# Tuning a nanobody against a lasso peptide chaperone

The starting design was a 120-residue nanobody set against a PqqD family chaperone from lasso peptide biosynthesis in Actinomycetes. Its CDR3 loop ran alongside an exposed β-strand of the target, backbone to backbone, while CDR1, CDR2 and part of the framework leaned on the neighbouring surface. All structures and outcomes here were computed, not measured, with each effect judged by comparing predicted interfaces.

Target sequence: MIVRLRSTVTIADTEDGVVLLDRRTGRYFQLNVTGSQILRTLLDGSTIDAAVTALTASHGIGQDRARADVGKLIDRLSRARLVAVS

Starting nanobody: QVQLVETGGGLVQAGGSLRLSCAASGNTSRIYAMGWFRQAPGKQRELVAAIIGKRVLAYADSVKGRFTISRDNTKGSVYLQMNSLKPEDTAVYYCAAALSRREEGELNYWGRGTQVTVSS

A model of the two together, with the target as the first chain:
């Protein structure tokens, strides 16, 4: 699975994470520190498994729960048309 | 509800400058993000610039270095300083706002627009 920003989407840093903004639609999605870390890991070309492993290490939660959280984030960003998944 | 009113449009020669203002009224305490869109005849609307608080989120590539967005959060106003104007900047300019902070949102509250015409 490869996750990419859509071509019209910009990332902007905030104090507590990042904002994704689609310059075509004005649609945006805010990510806290954890969500921004997950997204940047995926955008760097890391696998879903690597992102899940990083989340379990930093939050002390089970791998099944971490995988669900990563999947939900990807789904929400894809449904908002801010990322593309292939 | 929020109402947005743009001012400062007009006719200007290429190379000139204009400053657009957008005044917000109504429930302005809920305004989270603001920005400017433009639409030229026969073209799709495009985002020109957007800002949250005092942090600029984006500029369109075509206006980088020429336009500056700024905001007065205490008044719910946003401004667009437009320098080195070109004929291709001719469009209706719309102020837009997003009202509440949520994980997902959209700049979907719109003013009526102000015409900017840049003559050669």
């Amino acid at each position: 699975m490869i996750v990419r920003l859509r071509s019209t989407v910009t990332i902007a840093d905030t104090e507590d994470g990042v904002v994704l903004l689609d310059r075509r639609t004005g649609r945006y999605f805010q990510l806290n520190v954890t969500g921004s870390q997950i997204l940047r890991t995926l955008l760097d070309g890391s696998t879903i498994d690597a992102a899940v492993t990083a989340l379990t290490a930093s939050h002390g939660i089970g791998q099944d729960r971490a995988r669900a959280d990563v999947g939900k984030l990807i789904d929400r960003l894809s449904r908002a048309r801010l990322v593309a998944v292939s | 509800q929020v109402q947005l009113v743009e001012t400062g449009g007009g006719l200007v020669q290429a190379g000139g400058s204009l400053r657009l203002s957008c005044a917000a009224s109504g429930n302005t305490s809920r305004i989270y993000a603001m920005g400017w869109f433009r639409q030229a005849p026969g073209k799709q609307r495009e985002l020109v610039a957007a800002i949250i608080g005092k942090r600029v989120l984006a500029y369109a590539d075509s206006v980088k270095g020429r336009f500056t967005i700024s905001r007065d959060n205490t008044k719910g106003s946003v401004y667009l300083q437009m320098n080195s104007l070109k004929p291709e900047d001719t469009a209706v300019y719309y102020c837009a706002a997003a009202l509440s902070r949520r994980e997902e949102g959209e700049l979907n509250y719109w003013g009526r627009g102000t015409q900017v015409t840049v003559s050669s």

Numbering is sequential along each chain and follows no antibody scheme. In CDR3, the backbones of Glu103, Gly105 and Leu107 hydrogen-bonded to those of target Gln30, Tyr28 and Gly26, respectively, and Glu103 formed a salt bridge with target Arg76. Tyr32 in CDR1 lay against target Tyr28 and Gln30, Ile52 in CDR2 touched target Val19, and framework Leu47 met target Arg23.

Each round mutated the best nanobody so far, called the template, and was compared with it.

## Round 1: Leu107Val

The interface after Leu107Val was predicted to be less stable. Leucine had rested against target Gly26 and paired with its backbone, whereas the valine variant could not be placed reliably. Valine is shorter and branches next to the backbone, which may suit this spot poorly. The template stayed unchanged.

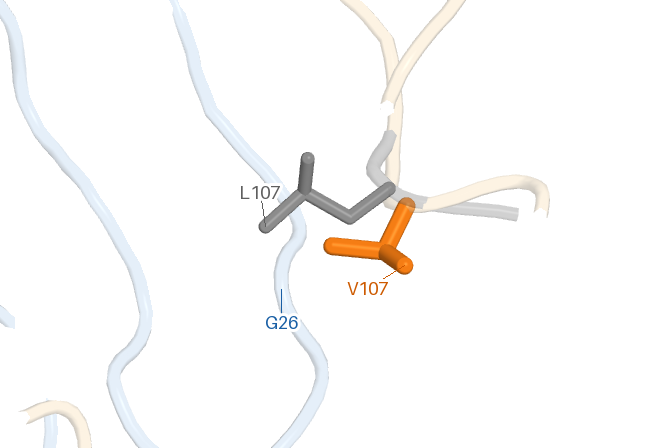
Leu107Val beside target Gly26, with the old side chain in gray, the new one in orange and target residues in blue. These views use one predicted model apiece and draw its polar contacts as dashes; a bond that most other predictions lack is treated as absent in the text.

## Round 2: Val56Thr

Val56Thr, in CDR2, was classed as a predicted gain in affinity. Valine had made no consistent contact, but threonine settled against target Thr14 and Val19. Nearby, the binder's Arg55 traded its contacts with target Asp13 and Thr14 for a salt bridge to Glu15. Ala33 and Ile52 reached target Tyr28, while Leu57 left target Leu21.

Threonine keeps valine's shape but replaces a methyl with a hydroxyl, plausibly a better match for this partly polar patch. Thr56 joined the template.

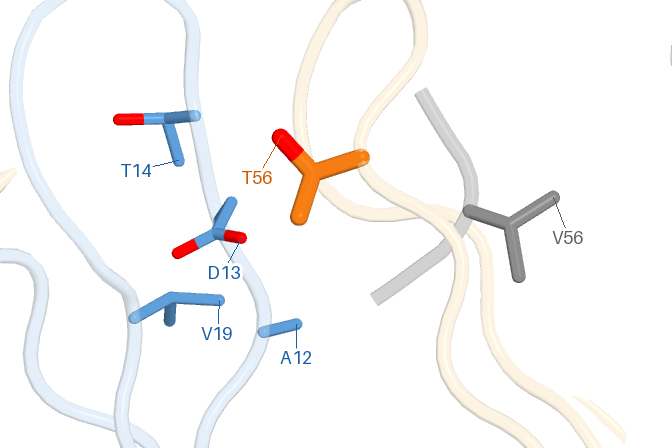
Val56Thr with target Ala12, Asp13, Thr14 and Val19, the old binder laid onto the new pose.

## Round 3: Thr56Tyr and Gly105Arg

With Thr56Tyr and Gly105Arg, the nanobody was expected to bind far more weakly than the template. No dependable pose emerged. Both mutations added bulk, one against target Thr14 and Val19 and the other where CDR3 paired with target Tyr28, so either could have been responsible. Neither was kept.

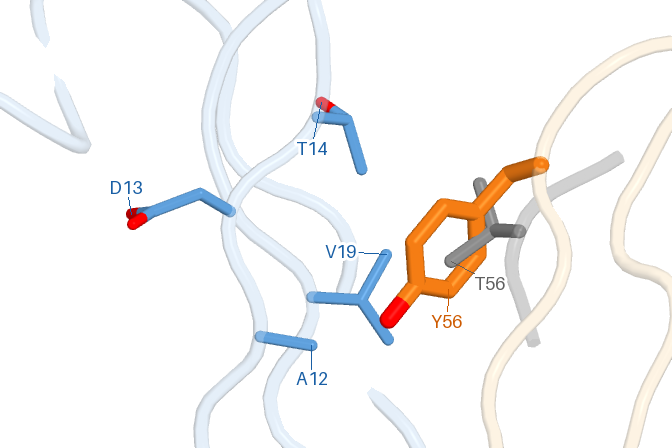
Thr56Tyr with target Ala12, Asp13, Thr14 and Val19.

## Round 4: Tyr32Trp

The Tyr32Trp complex was modelled as less tight than the template's. Tyrosine had touched target Tyr28 and hydrogen-bonded to Gln30, while tryptophan only grazed Tyr28. The backbone bond from Leu47 to target Arg23 and a salt bridge from Glu106 to target Arg27 also disappeared. The larger ring may have nudged the nanobody out of position, and Tyr32 stayed.

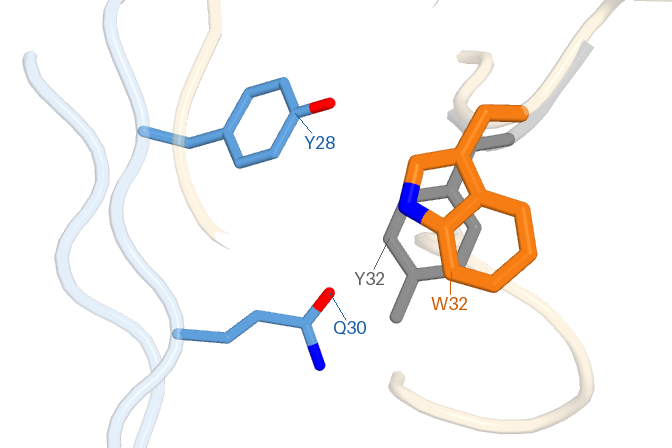
Tyr32Trp with target Tyr28 and Gln30.

## Round 5: Glu104Leu

Glu104Leu gave a plausibly more stable interface in the prediction. Glutamate had lain against target Phe29, and leucine kept that contact while also reaching Arg27. An aromatic ring and the hydrocarbon stem of an arginine offer a greasy surface, which leucine can probably cover without the cost of partly burying a charge. Leu104 was carried forward alongside Thr56.

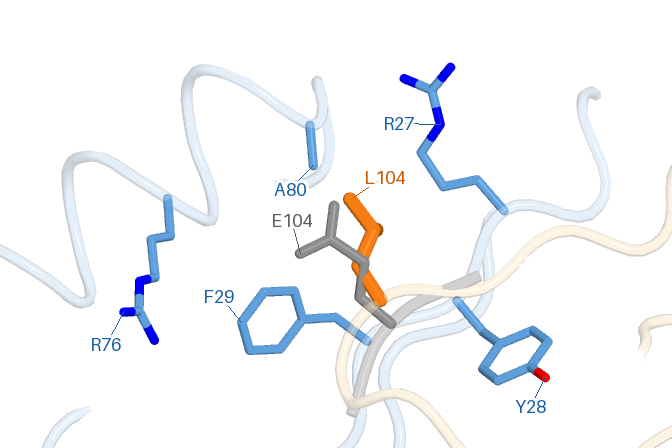
Glu104Leu with target Arg27, Tyr28, Phe29, Arg76 and Ala80.

## Round 6: Ile52Val and Gly105Asp

Ile52Val with Gly105Asp was classed as a large predicted loss of affinity. In the template, Ile52 nestled against target Leu21 and Tyr28, and Gly105 paired with the Tyr28 backbone. The variant had no reliable placement. Valine could have loosened the hydrophobic contact, or aspartate could have crowded the strand pairing, but this round could not separate them. Both were dropped.

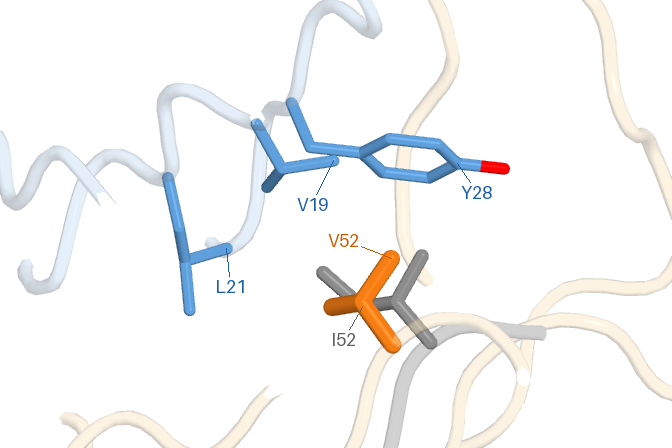
Ile52Val with target Val19, Leu21 and Tyr28.

## Round 7: Glu106Gln

The Glu106Gln nanobody was expected to bind about as strongly as the template. Glutamine preserved glutamate's contact with target Arg27, touched Gly26 and hydrogen-bonded to the backbone of Thr25. Those contacts may have offset the lost negative charge, or the charge may have mattered little. The template kept Glu106.

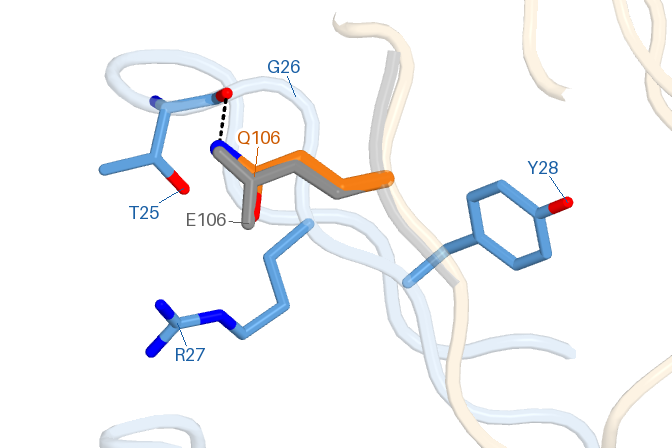
Glu106Gln with target Thr25, Gly26, Arg27 and Tyr28.

## Round 8: Glu103Gly and Leu104Glu

The complex carrying Glu103Gly and Leu104Glu was predicted to be less tight. Gly103 retained the backbone bond to target Gln30 but lost the contact with Phe29 and the salt bridge to Arg76. Glu104 touched target Phe29 but not Arg27, and the binder's Arg102 lost its backbone hydrogen bond to Gln30.

Because Leu104Glu undid round 5, it could account for the decline by itself, leaving the worth of the salt bridge uncertain. Neither mutation was retained.

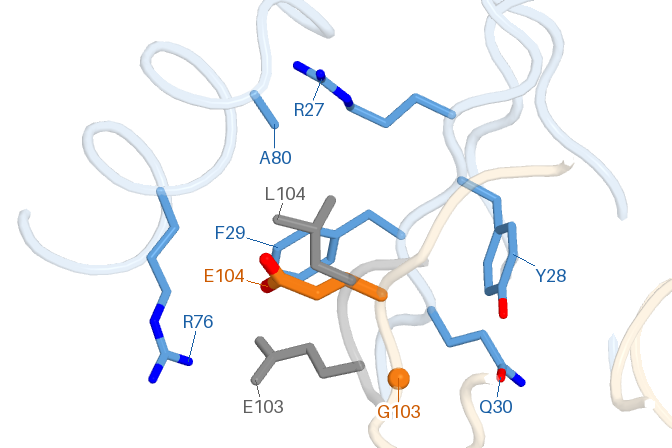
Glu103Gly and Leu104Glu with target Arg27, Tyr28, Phe29, Gln30, Arg76 and Ala80.

## Round 9: Ile52Arg

After Ile52Arg, the computed interface was far less stable. Isoleucine had fitted against target Leu21 and Tyr28, and with arginine the nanobody found no convincing pose. A long, charged side chain was probably a poor partner for that hydrophobic patch. Ile52 remained.

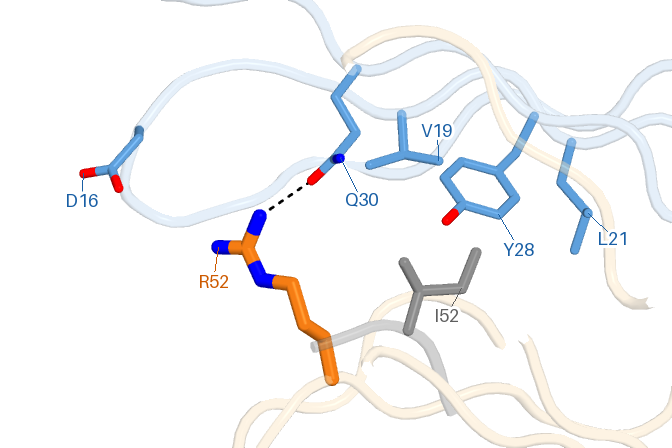
Ile52Arg with target Asp16, Val19, Leu21, Tyr28 and Gln30.

## Round 10: Arg101Lys and Leu104Thr

Arg101Lys with Leu104Thr was predicted to reduce affinity sharply. Position 101 only brushed target Gln30 with either side chain. At 104, leucine's packing against target Arg27 and Phe29 gave way to glancing contact with Tyr28 and Phe29. That made the shorter, more polar threonine the likelier cause, although it was not tested alone. The pair was discarded.

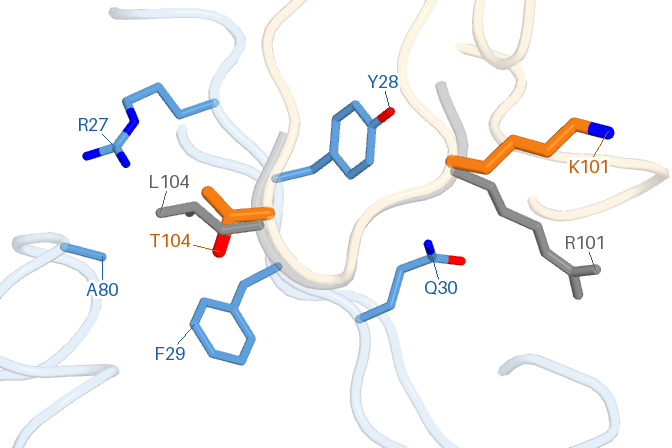
Arg101Lys and Leu104Thr with target Arg27, Tyr28, Phe29, Gln30 and Ala80.

## Round 11: Ile52Arg and Leu107Phe

The nanobody with Ile52Arg and Leu107Phe was expected to bind far more weakly. It could not be positioned with confidence, so nothing showed what became of the contacts with target Leu21, Tyr28 and Gly26. Ile52Arg had done the same alone, which left phenylalanine's effect at 107 unknown. The template stood.

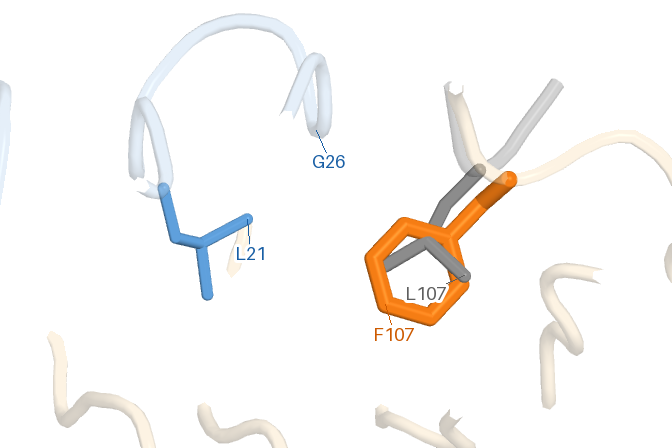
Leu107Phe with target Leu21 and Gly26.

## Round 12: Ser100Phe

The Ser100Phe complex was modelled as about as tight as the template's. Serine and phenylalanine both merely skimmed target Tyr28, and a new contact between Leu104 and target Ala80 brought no clear benefit. This CDR3 side chain apparently had little to grip, and Ser100 stayed.

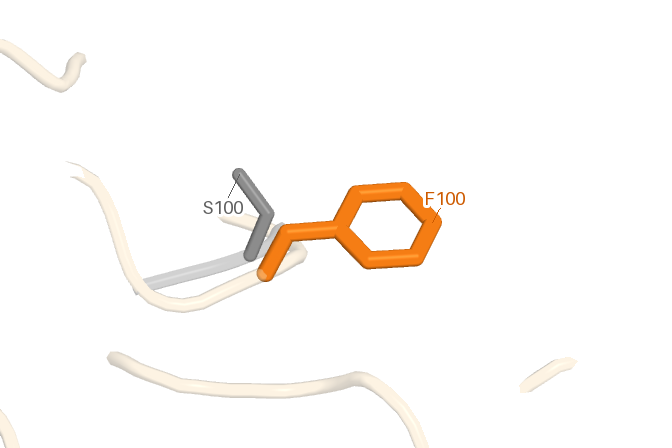
Ser100Phe, with no target residue close enough to be drawn.

## Round 13: Leu104Ser

Leu104Ser left a far less stable interface in the prediction. Serine still touched target Phe29 but no longer reached Arg27, and Thr56 lost a contact that it made with target Ala12 in this template. Together with the glutamate and threonine variants, this suggested that position 104 needed both length and hydrophobic surface. Leucine was retained.

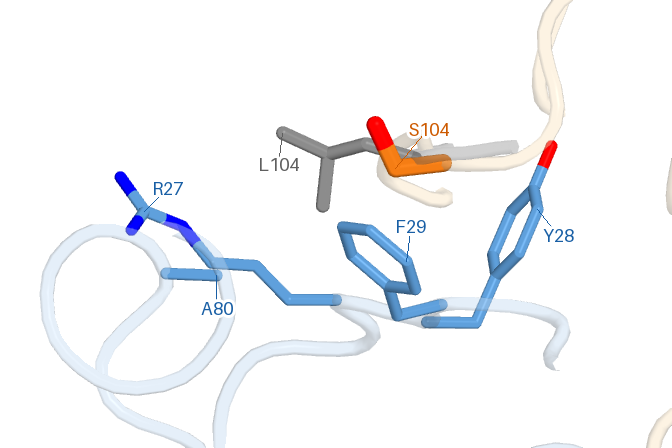
Leu104Ser with target Arg27, Tyr28, Phe29 and Ala80.

## Round 14: Gly105Met

Gly105Met was classed as strongly affinity-reducing in the prediction. Glycine had bonded to the backbone of target Tyr28, whereas methionine yielded no trustworthy pose. Arginine and aspartate had ended likewise, but this mutation came alone. The strand pairing probably left little room for a side chain, or relied on glycine's backbone flexibility. Gly105 stayed.

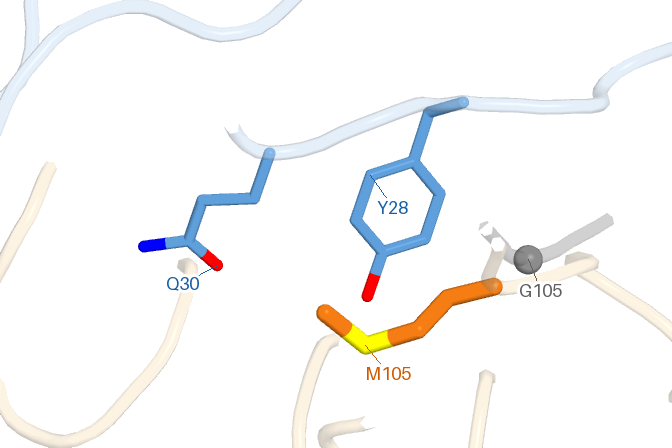
Gly105Met with target Tyr28 and Gln30.

## Round 15: Thr56Ser

The Thr56Ser nanobody was expected to bind far more weakly than the template. Serine held on to target Thr14 but lost Ala12, and changes spread across the interface. Tyr32 left target Tyr28, Phe37 moved from target Gly26 to Arg23, and Leu47 lost its backbone bond to Arg23. New contacts from Arg45 to target Arg24 and from Ile52 to target Gln30 did not compensate.

Valine lacks threonine's hydroxyl and serine lacks its methyl, so both groups seemed to matter. Thr56 was kept.

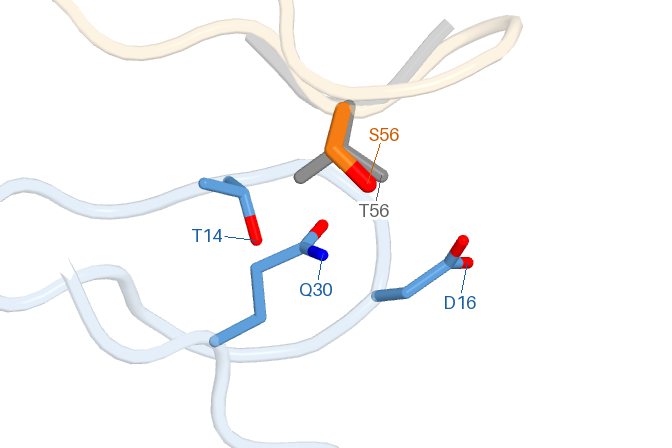
Thr56Ser with target Thr14, Asp16 and Gln30, the old binder laid onto the new pose.

## Round 16: Tyr32Asn and Glu106Arg

The complex with Tyr32Asn and Glu106Arg was predicted to be about as tight as the template's. Asn32 replaced tyrosine's contacts with target Tyr28 and Gln30 by a hydrogen bond to Tyr28. Arg106 lay against target Arg27, despite their like charges, and bonded to the Thr25 backbone.

Elsewhere, Ile52 gained contact with target Gln30 and Arg55 with Asp13 and Thr14, while Phe37 and Leu47 lost contacts. The gains and losses may have cancelled, but the individual effects were unresolved. The template did not change.

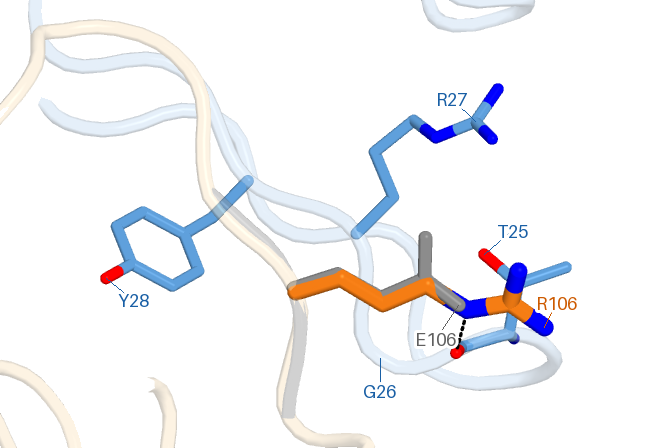
Glu106Arg with target Thr25, Gly26, Arg27 and Tyr28.

## Round 17: Ala58Ile and Leu107Met

Ala58Ile with Leu107Met produced a plausibly more stable interface in the prediction. In CDR2, alanine had hardly reached target Leu21, while isoleucine pressed against both Leu21 and Ala12, the latter no longer touched by Thr56. Met107 preserved leucine's packing and backbone bond with target Gly26. Framework Gln44 and Arg45 also gained hydrogen bonds to target Arg24.

The added hydrophobic contact at 58 was an appealing explanation, but neither mutation was tested alone. Both entered the template.

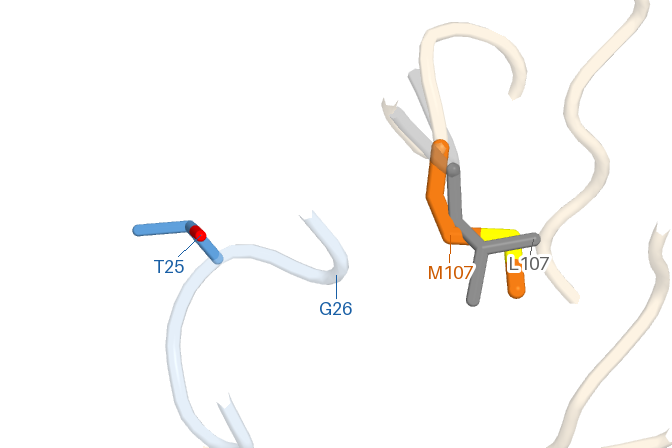
Leu107Met with target Thr25 and Gly26.

## The resulting nanobody

The best design carried Val56Thr, Ala58Ile, Glu104Leu and Leu107Met. It was predicted to bind far better than the starting nanobody, with a confidently modelled interface.

Final sequence: QVQLVETGGGLVQAGGSLRLSCAASGNTSRIYAMGWFRQAPGKQRELVAAIIGKRTLIYADSVKGRFTISRDNTKGSVYLQMNSLKPEDTAVYYCAAALSRRELGEMNYWGRGTQVTVSS

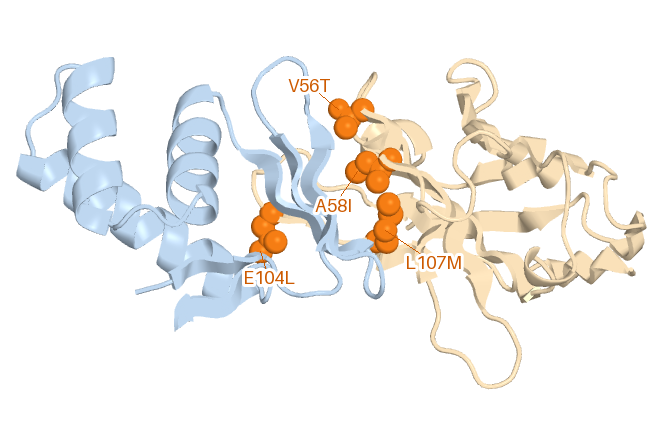
The whole final complex, with the target in pale blue, the binder in pale orange and the side chains that differ from the start as orange spheres.

## What this target wants from a binder

The predictions favor a CDR3 that pairs through binder positions 103, 105 and 107 with the backbone of target Gly26 to Gln30. They favor glycine at 105 and leucine at 104, covering target Arg27 and Phe29. At 107, leucine and methionine, both long and unbranched near the backbone, were accommodated. Glu103 supplies a salt bridge to target Arg76, though its value was never isolated.

In CDR2, they favor hydrophobic side chains against target Ala12, Val19, Leu21 and Tyr28, as supplied by Ile52 and probably Ile58, with threonine at 56 beside target Thr14. Tyr32 suits target Tyr28 and Gln30, and the framework adds hydrogen bonds to target Arg23 and Arg24. Positions 100 and 106 appear more forgiving.

The changes to avoid, by these predictions, are a side chain at 105, a small polar residue at 104, arginine at 52, serine at 56, valine at 107 and tryptophan at 32.